# Shaping a minibinder for a Variovorax PqiC family protein

The target is a PqiC family protein from Variovorax. Its site spans a set of beta strands, nearby loops and the end of the chain, and a 73-residue helical minibinder is modelled against it. All structures and outcomes here are computational predictions, so experiments might show different effects on binding.

Target sequence: MTPSHSLSNRPVGAGRRASSPSRRPWALAAATLGALLALGGCAGSGPPAYFTLAEPVPPAEVLRAPGQSPLAIELAPLQMPERWARPQLVVRQAGEAQGRAHILETARWTSTFESELRDALSAGVAGRLSALDQSRTPAPRGQVVYRVSVQMVDFDAELGGQVRAAFNWTLRRADSDERALACGLAFNQPAPDGVDGVALATRRISGQLAAAIARGIAALADSRPATGADAGSCR

Starting binder: SDEEEFEGLDEDEREFMMKIMSKVKESQESGEFDDELEEIIKKNKDKIIEILKKVGDKSWMNQELHFIKFILQ

The binder's fourth helix lies on the strands, while its Gln28, Phe33 and Glu38 meet the target's tail, Ser233 to Arg235. Each step makes substitutions in the binder and is compared with the reference, the best design so far.

## The binder's loops

What does Phe33Tyr/Met61Phe do? It performs about level with the start and is not kept. Tyr33 rests on target Cys234 and Arg235, as phenylalanine did. Phe61 covers methionine's patch, target Asp154 to Asp156, Arg164 and Ala165, and adds Ala166.

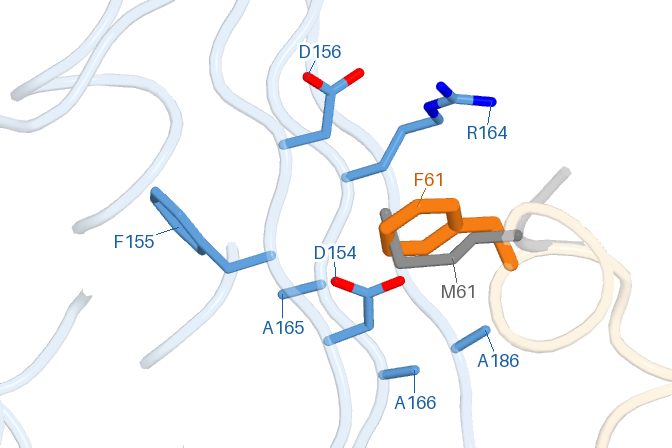
Met61Phe near target Asp154, Arg164 and Ala166, with the old side chain gray, the new one orange and target residues blue. Throughout, dashed lines are the polar contacts of just the one model drawn; a bond that most other predictions lack is treated as absent in the text.

How does Met61Leu/Phe67Gln fare? It underperforms in silico. The binder shifts, and Leu61 meets target Gln98 instead of the strand patch. Position 67 trades its contact with target Ser233 for hydrogen bonds to the backbone of Gly184 and Ala186, while binder Gln28 loses its bond to Ser233. The new bonds apparently fail to repay these losses.

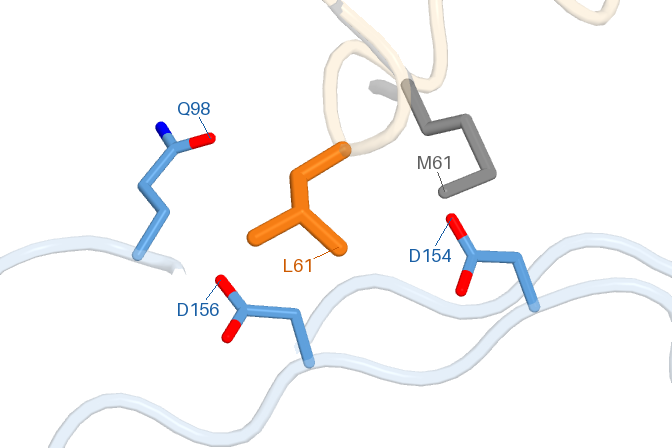
Met61Leu near target Gln98, Asp154 and Asp156, with the old binder laid onto the new pose.

What about Phe33Tyr/Lys58Tyr? This pair outperforms the start in silico and becomes the reference. Tyr58 lies against target Gln98, which lysine only grazed, and Tyr33 keeps the same partners as before. The added loop packing may help, though this step does not separate the two substitutions.

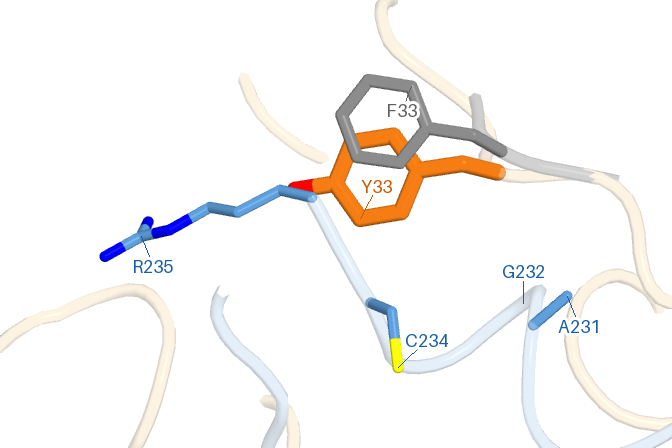
Phe33Tyr beside target Gly232, Cys234 and Arg235.

## The target's tail and the neighboring strands

What follows from Glu38Tyr/Ile71Ser? The variant underperforms badly in silico, and no reliable pose emerges. Glu38 formed a salt bridge with target Arg235, which Ile71 lightly touched. Losing the negative charge is a plausible cause, but serine could also weaken the fourth helix.

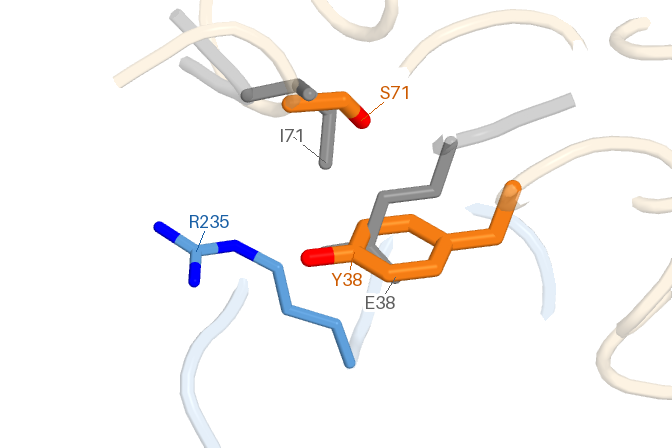
Glu38Tyr/Ile71Ser with target Arg235.

Where does Glu32Val/Asn62Phe lead? It outperforms the reference in silico, and both substitutions carry forward. Asn62 had no lasting target contact, whereas Phe62 spreads over Arg164, Ala165, Ala166 and Ala186. Small alanines leave room for a flat ring, which probably explains the gain. Val32, like the glutamate before it, only brushes target Gly232.

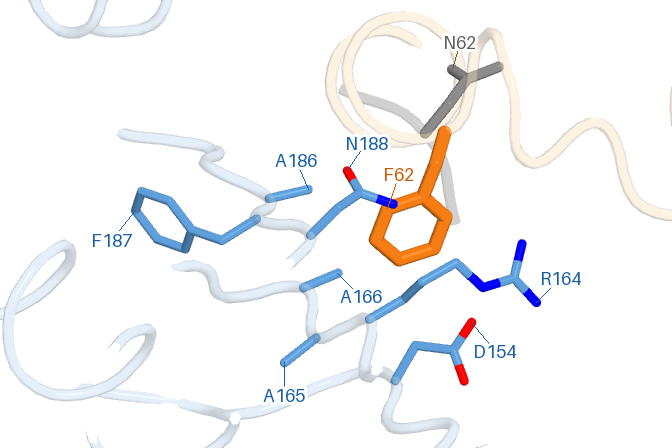
Asn62Phe over target Arg164, Ala165, Ala166 and Ala186.

How does Gln28Ile/Tyr33Phe compare? In silico, it underperforms. Isoleucine cannot make glutamine's hydrogen bond to target Ser233. Phe33 retains target Cys234 and Arg235 but exchanges Ser233 for Gly232, so a looser hold on that serine may be the cost.

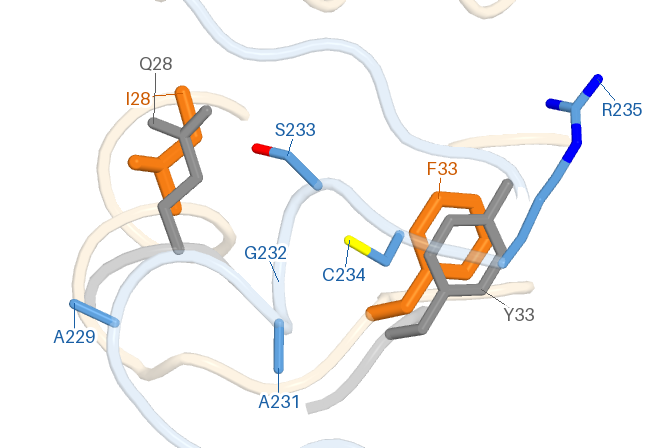
Gln28Ile/Tyr33Phe around target Gly232, Ser233, Cys234 and Arg235.

What happens with Tyr33Asp/Glu38His? It underperforms by a wide margin in silico, leaving the binder's placement uncertain. The ring that lay along the target's tail is gone, as is the acid that paired with Arg235. Either loss could be responsible.

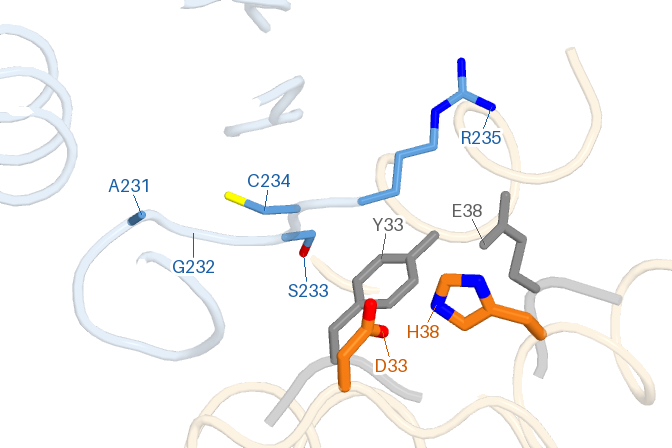
Tyr33Asp/Glu38His beside target Ser233, Cys234 and Arg235.

## Along the fourth helix

What is the effect of Gln63Phe/Phe70Tyr? The design heavily underperforms in silico. The pose moves, and position 63 leaves target Ala186 and Asn188 for the patch that includes Arg164 to Ala166, which binder Phe62 gives up. Tyr70 hydrogen-bonds to the backbone of target Ala182 and Cys183 but no longer covers Asn168. The rings at 62 and 63 may be competing for one surface.

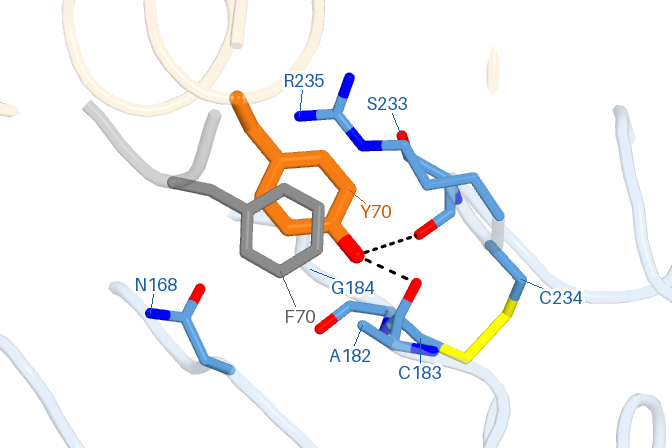
Phe70Tyr among target Asn168, Ala182, Cys183 and Gly184.

And Val32Pro/Phe70Tyr? It also falls far below the reference in silico, with no dependable pose. Phe70 fitted against target Asn168, Ala182 to Gly184 and Arg235, where an extra hydroxyl may be hard to accommodate. Val32 had little target contact, but proline could distort its loop.

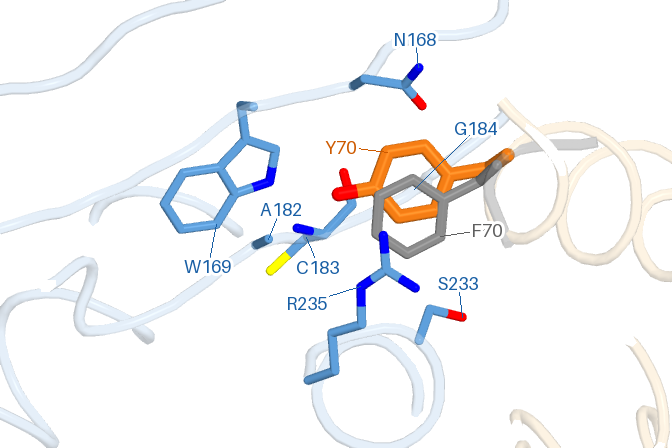
Phe70Tyr near target Asn168, Cys183 and Arg235, with the variant laid onto the earlier design's pose.

What comes of Phe62Leu/Phe70Thr? The result underperforms sharply in silico, and the binder cannot be placed with confidence. Two rings that covered the strands become smaller side chains, which suggests that broad packing matters at one or both positions.

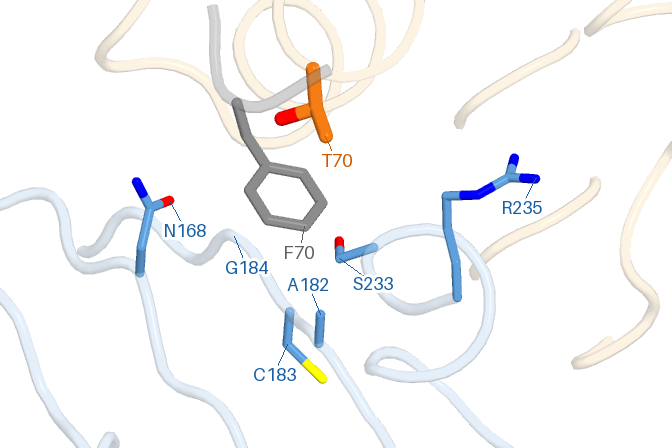
Phe70Thr beside target Asn168, Ala182, Gly184 and Arg235.

How does Tyr33Phe/Ile71Leu turn out? It underperforms the reference in silico. Position 33 loses target Ser233, and Leu71 only skims Arg235, against which Ile71 sits in the reference. Hydrogen bonds from binder Gln63 to target Asn188 and from binder Gln73 to target Asn168 also disappear, so several small losses may add up.

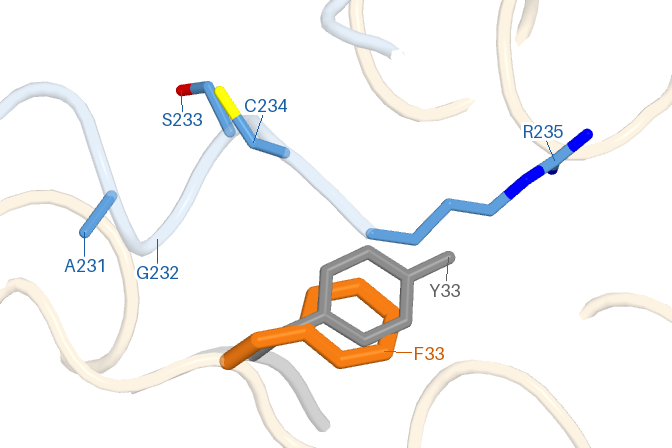
Tyr33Phe next to target Ser233, Cys234 and Arg235.

What does Met21Leu/Gln63Lys bring? It outperforms in silico and becomes the new reference. Lys63 stays against target Ala186 but lacks glutamine's hydrogen bond to Asn188, and position 21 has no steady target partner before or after. The contacts do not explain this gain.

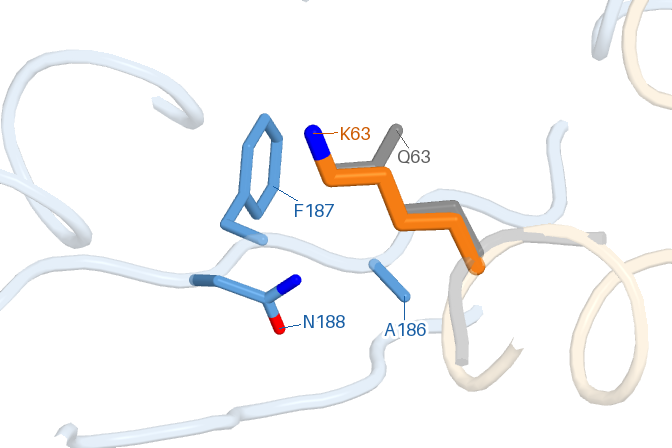
Gln63Lys by target Ala186, Phe187 and Asn188.

## The rim and center of the site

How does Ser27Ala/Tyr58Glu do? This step underperforms in silico. Alanine removes serine's hydrogen bond to the backbone of target Gly232. Tyr58 only grazes target Arg164 in the current reference, while Glu58 forms a salt bridge with Arg92. That new charge pair is evidently not enough to carry the two substitutions.

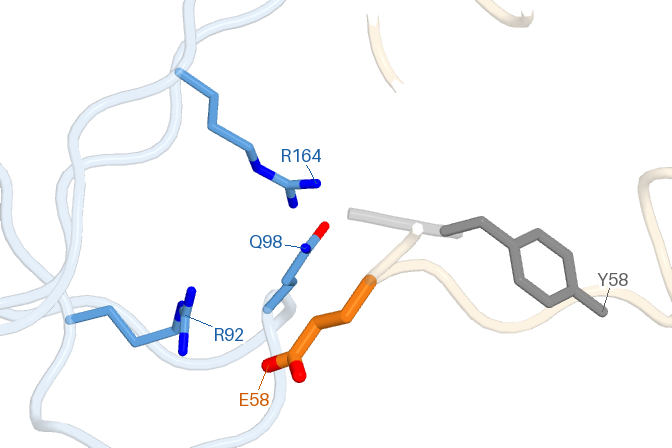
Tyr58Glu with target Arg92, Gln98 and Arg164.

What about Tyr33Phe/His66Tyr? The reference outperforms it in silico. Tyr66 keeps histidine's packing on the strands and a hydrogen bond to target Asn168, but loses the bond to the Phe167 backbone. Phe33 again lets go of target Ser233, so the cost cannot be assigned to either alone.

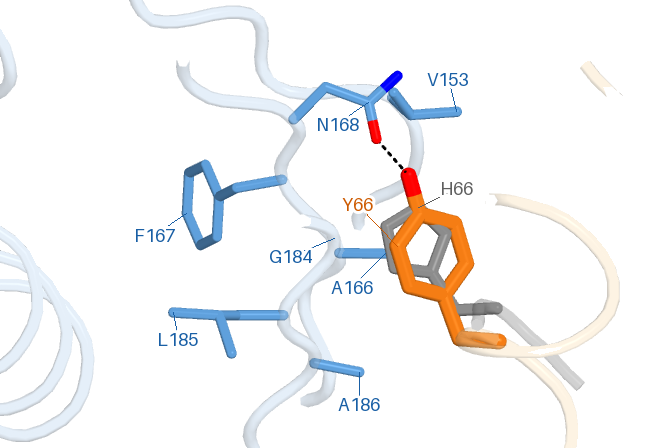
His66Tyr among target Val153, Phe167, Asn168 and Leu185.

What does Gly8Asn/Asp57Ser change? It roughly matches the reference in silico and is not adopted. Position 8 makes no lasting target contact either way, and Ser57 has a lighter touch on target Gln98 than aspartate did. The backbone of binder Ser59 gains a hydrogen bond to target Arg164, without clear benefit.

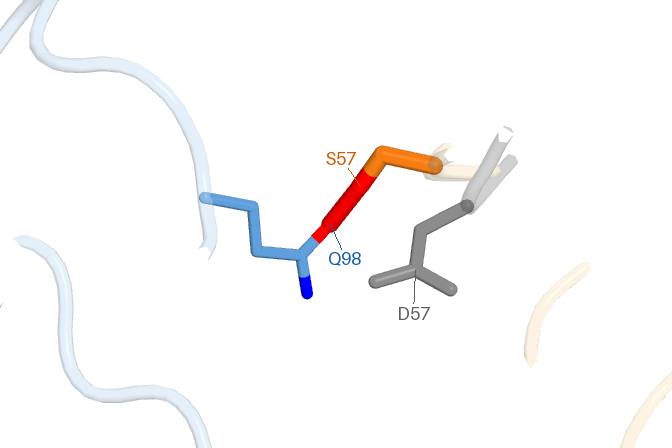
Asp57Ser beside target Gln98.

And Glu5Asp/Asp57Ser? The computed result is again about even, so the reference stays. Neither acid at position 5 engages the target, and Ser57 just brushes Gln98 and Arg164. Both steps suggest that the packing of Asp57 contributes little.

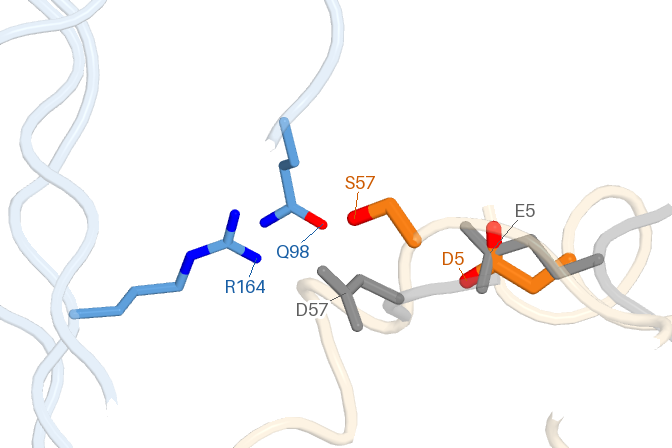
Glu5Asp/Asp57Ser with target Gln98 and Arg164.

How does Val32Tyr/Ser59Tyr fare? It underperforms in silico. Tyr32 hardly reaches target Gly232, just like valine, while Tyr59 keeps serine's contact with target Arg164 and adds Gln98. Binder Ile71 loses its packing against target Arg235, which may offset the added contact.

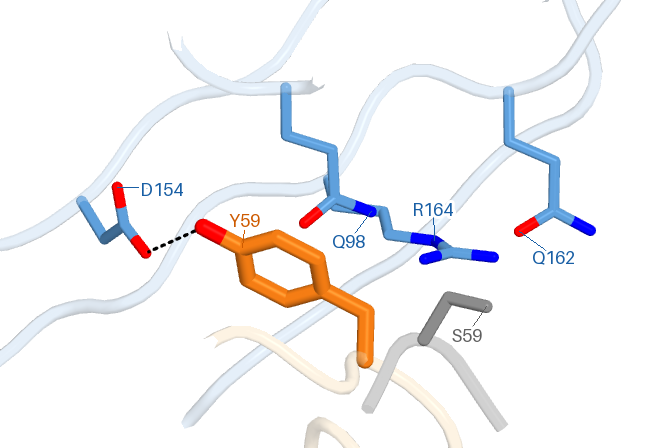
Ser59Tyr near target Gln98, Asp154, Gln162 and Arg164.

## The whole interface

The best design is the one reached with Met21Leu/Gln63Lys. In all it carries Met21Leu/Glu32Val/Phe33Tyr/Lys58Tyr/Asn62Phe/Gln63Lys. It far outperforms the start in silico, and its interface is predicted with confidence.

Final binder: SDEEEFEGLDEDEREFMMKILSKVKESQESGVYDDELEEIIKKNKDKIIEILKKVGDYSWMFKELHFIKFILQ

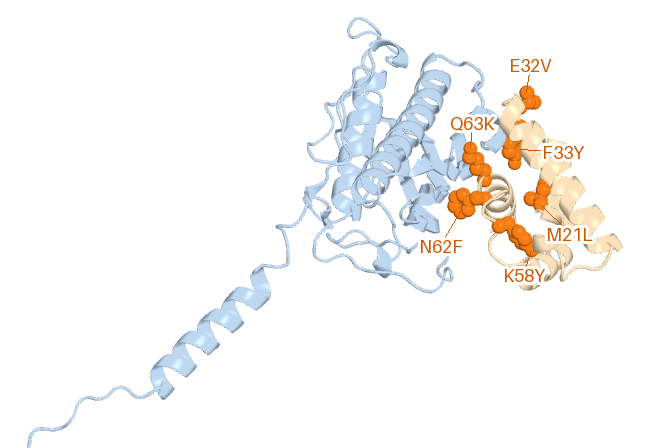
The final complex, with the target pale blue, the binder pale orange and side chains that differ from the start as orange spheres.

On the target's strands, the predictions favor three binder rings: Phe62 over the alanine patch, His66 hydrogen-bonded to target Phe167 and Asn168, and Phe70 against target Ala182 to Gly184. At the tail, they favor binder Ser27 and Gln28 as hydrogen-bond partners, Tyr33 along target Ser233 to Arg235, and binder Glu38 and Ile71 to give that arginine an opposite charge and a nonpolar neighbor. Lysine is accommodated at binder position 63, and positions 5, 8 and 57 tolerate the changes tried.

Because substitutions come in pairs, individual preferences remain inferences. Within that limit, the predictions argue against removing the acid at 38, shrinking the rings at 62 and 70, placing tyrosine at 66 or 70, adding a ring at 63, or giving up hydrogen bonds to the target's tail.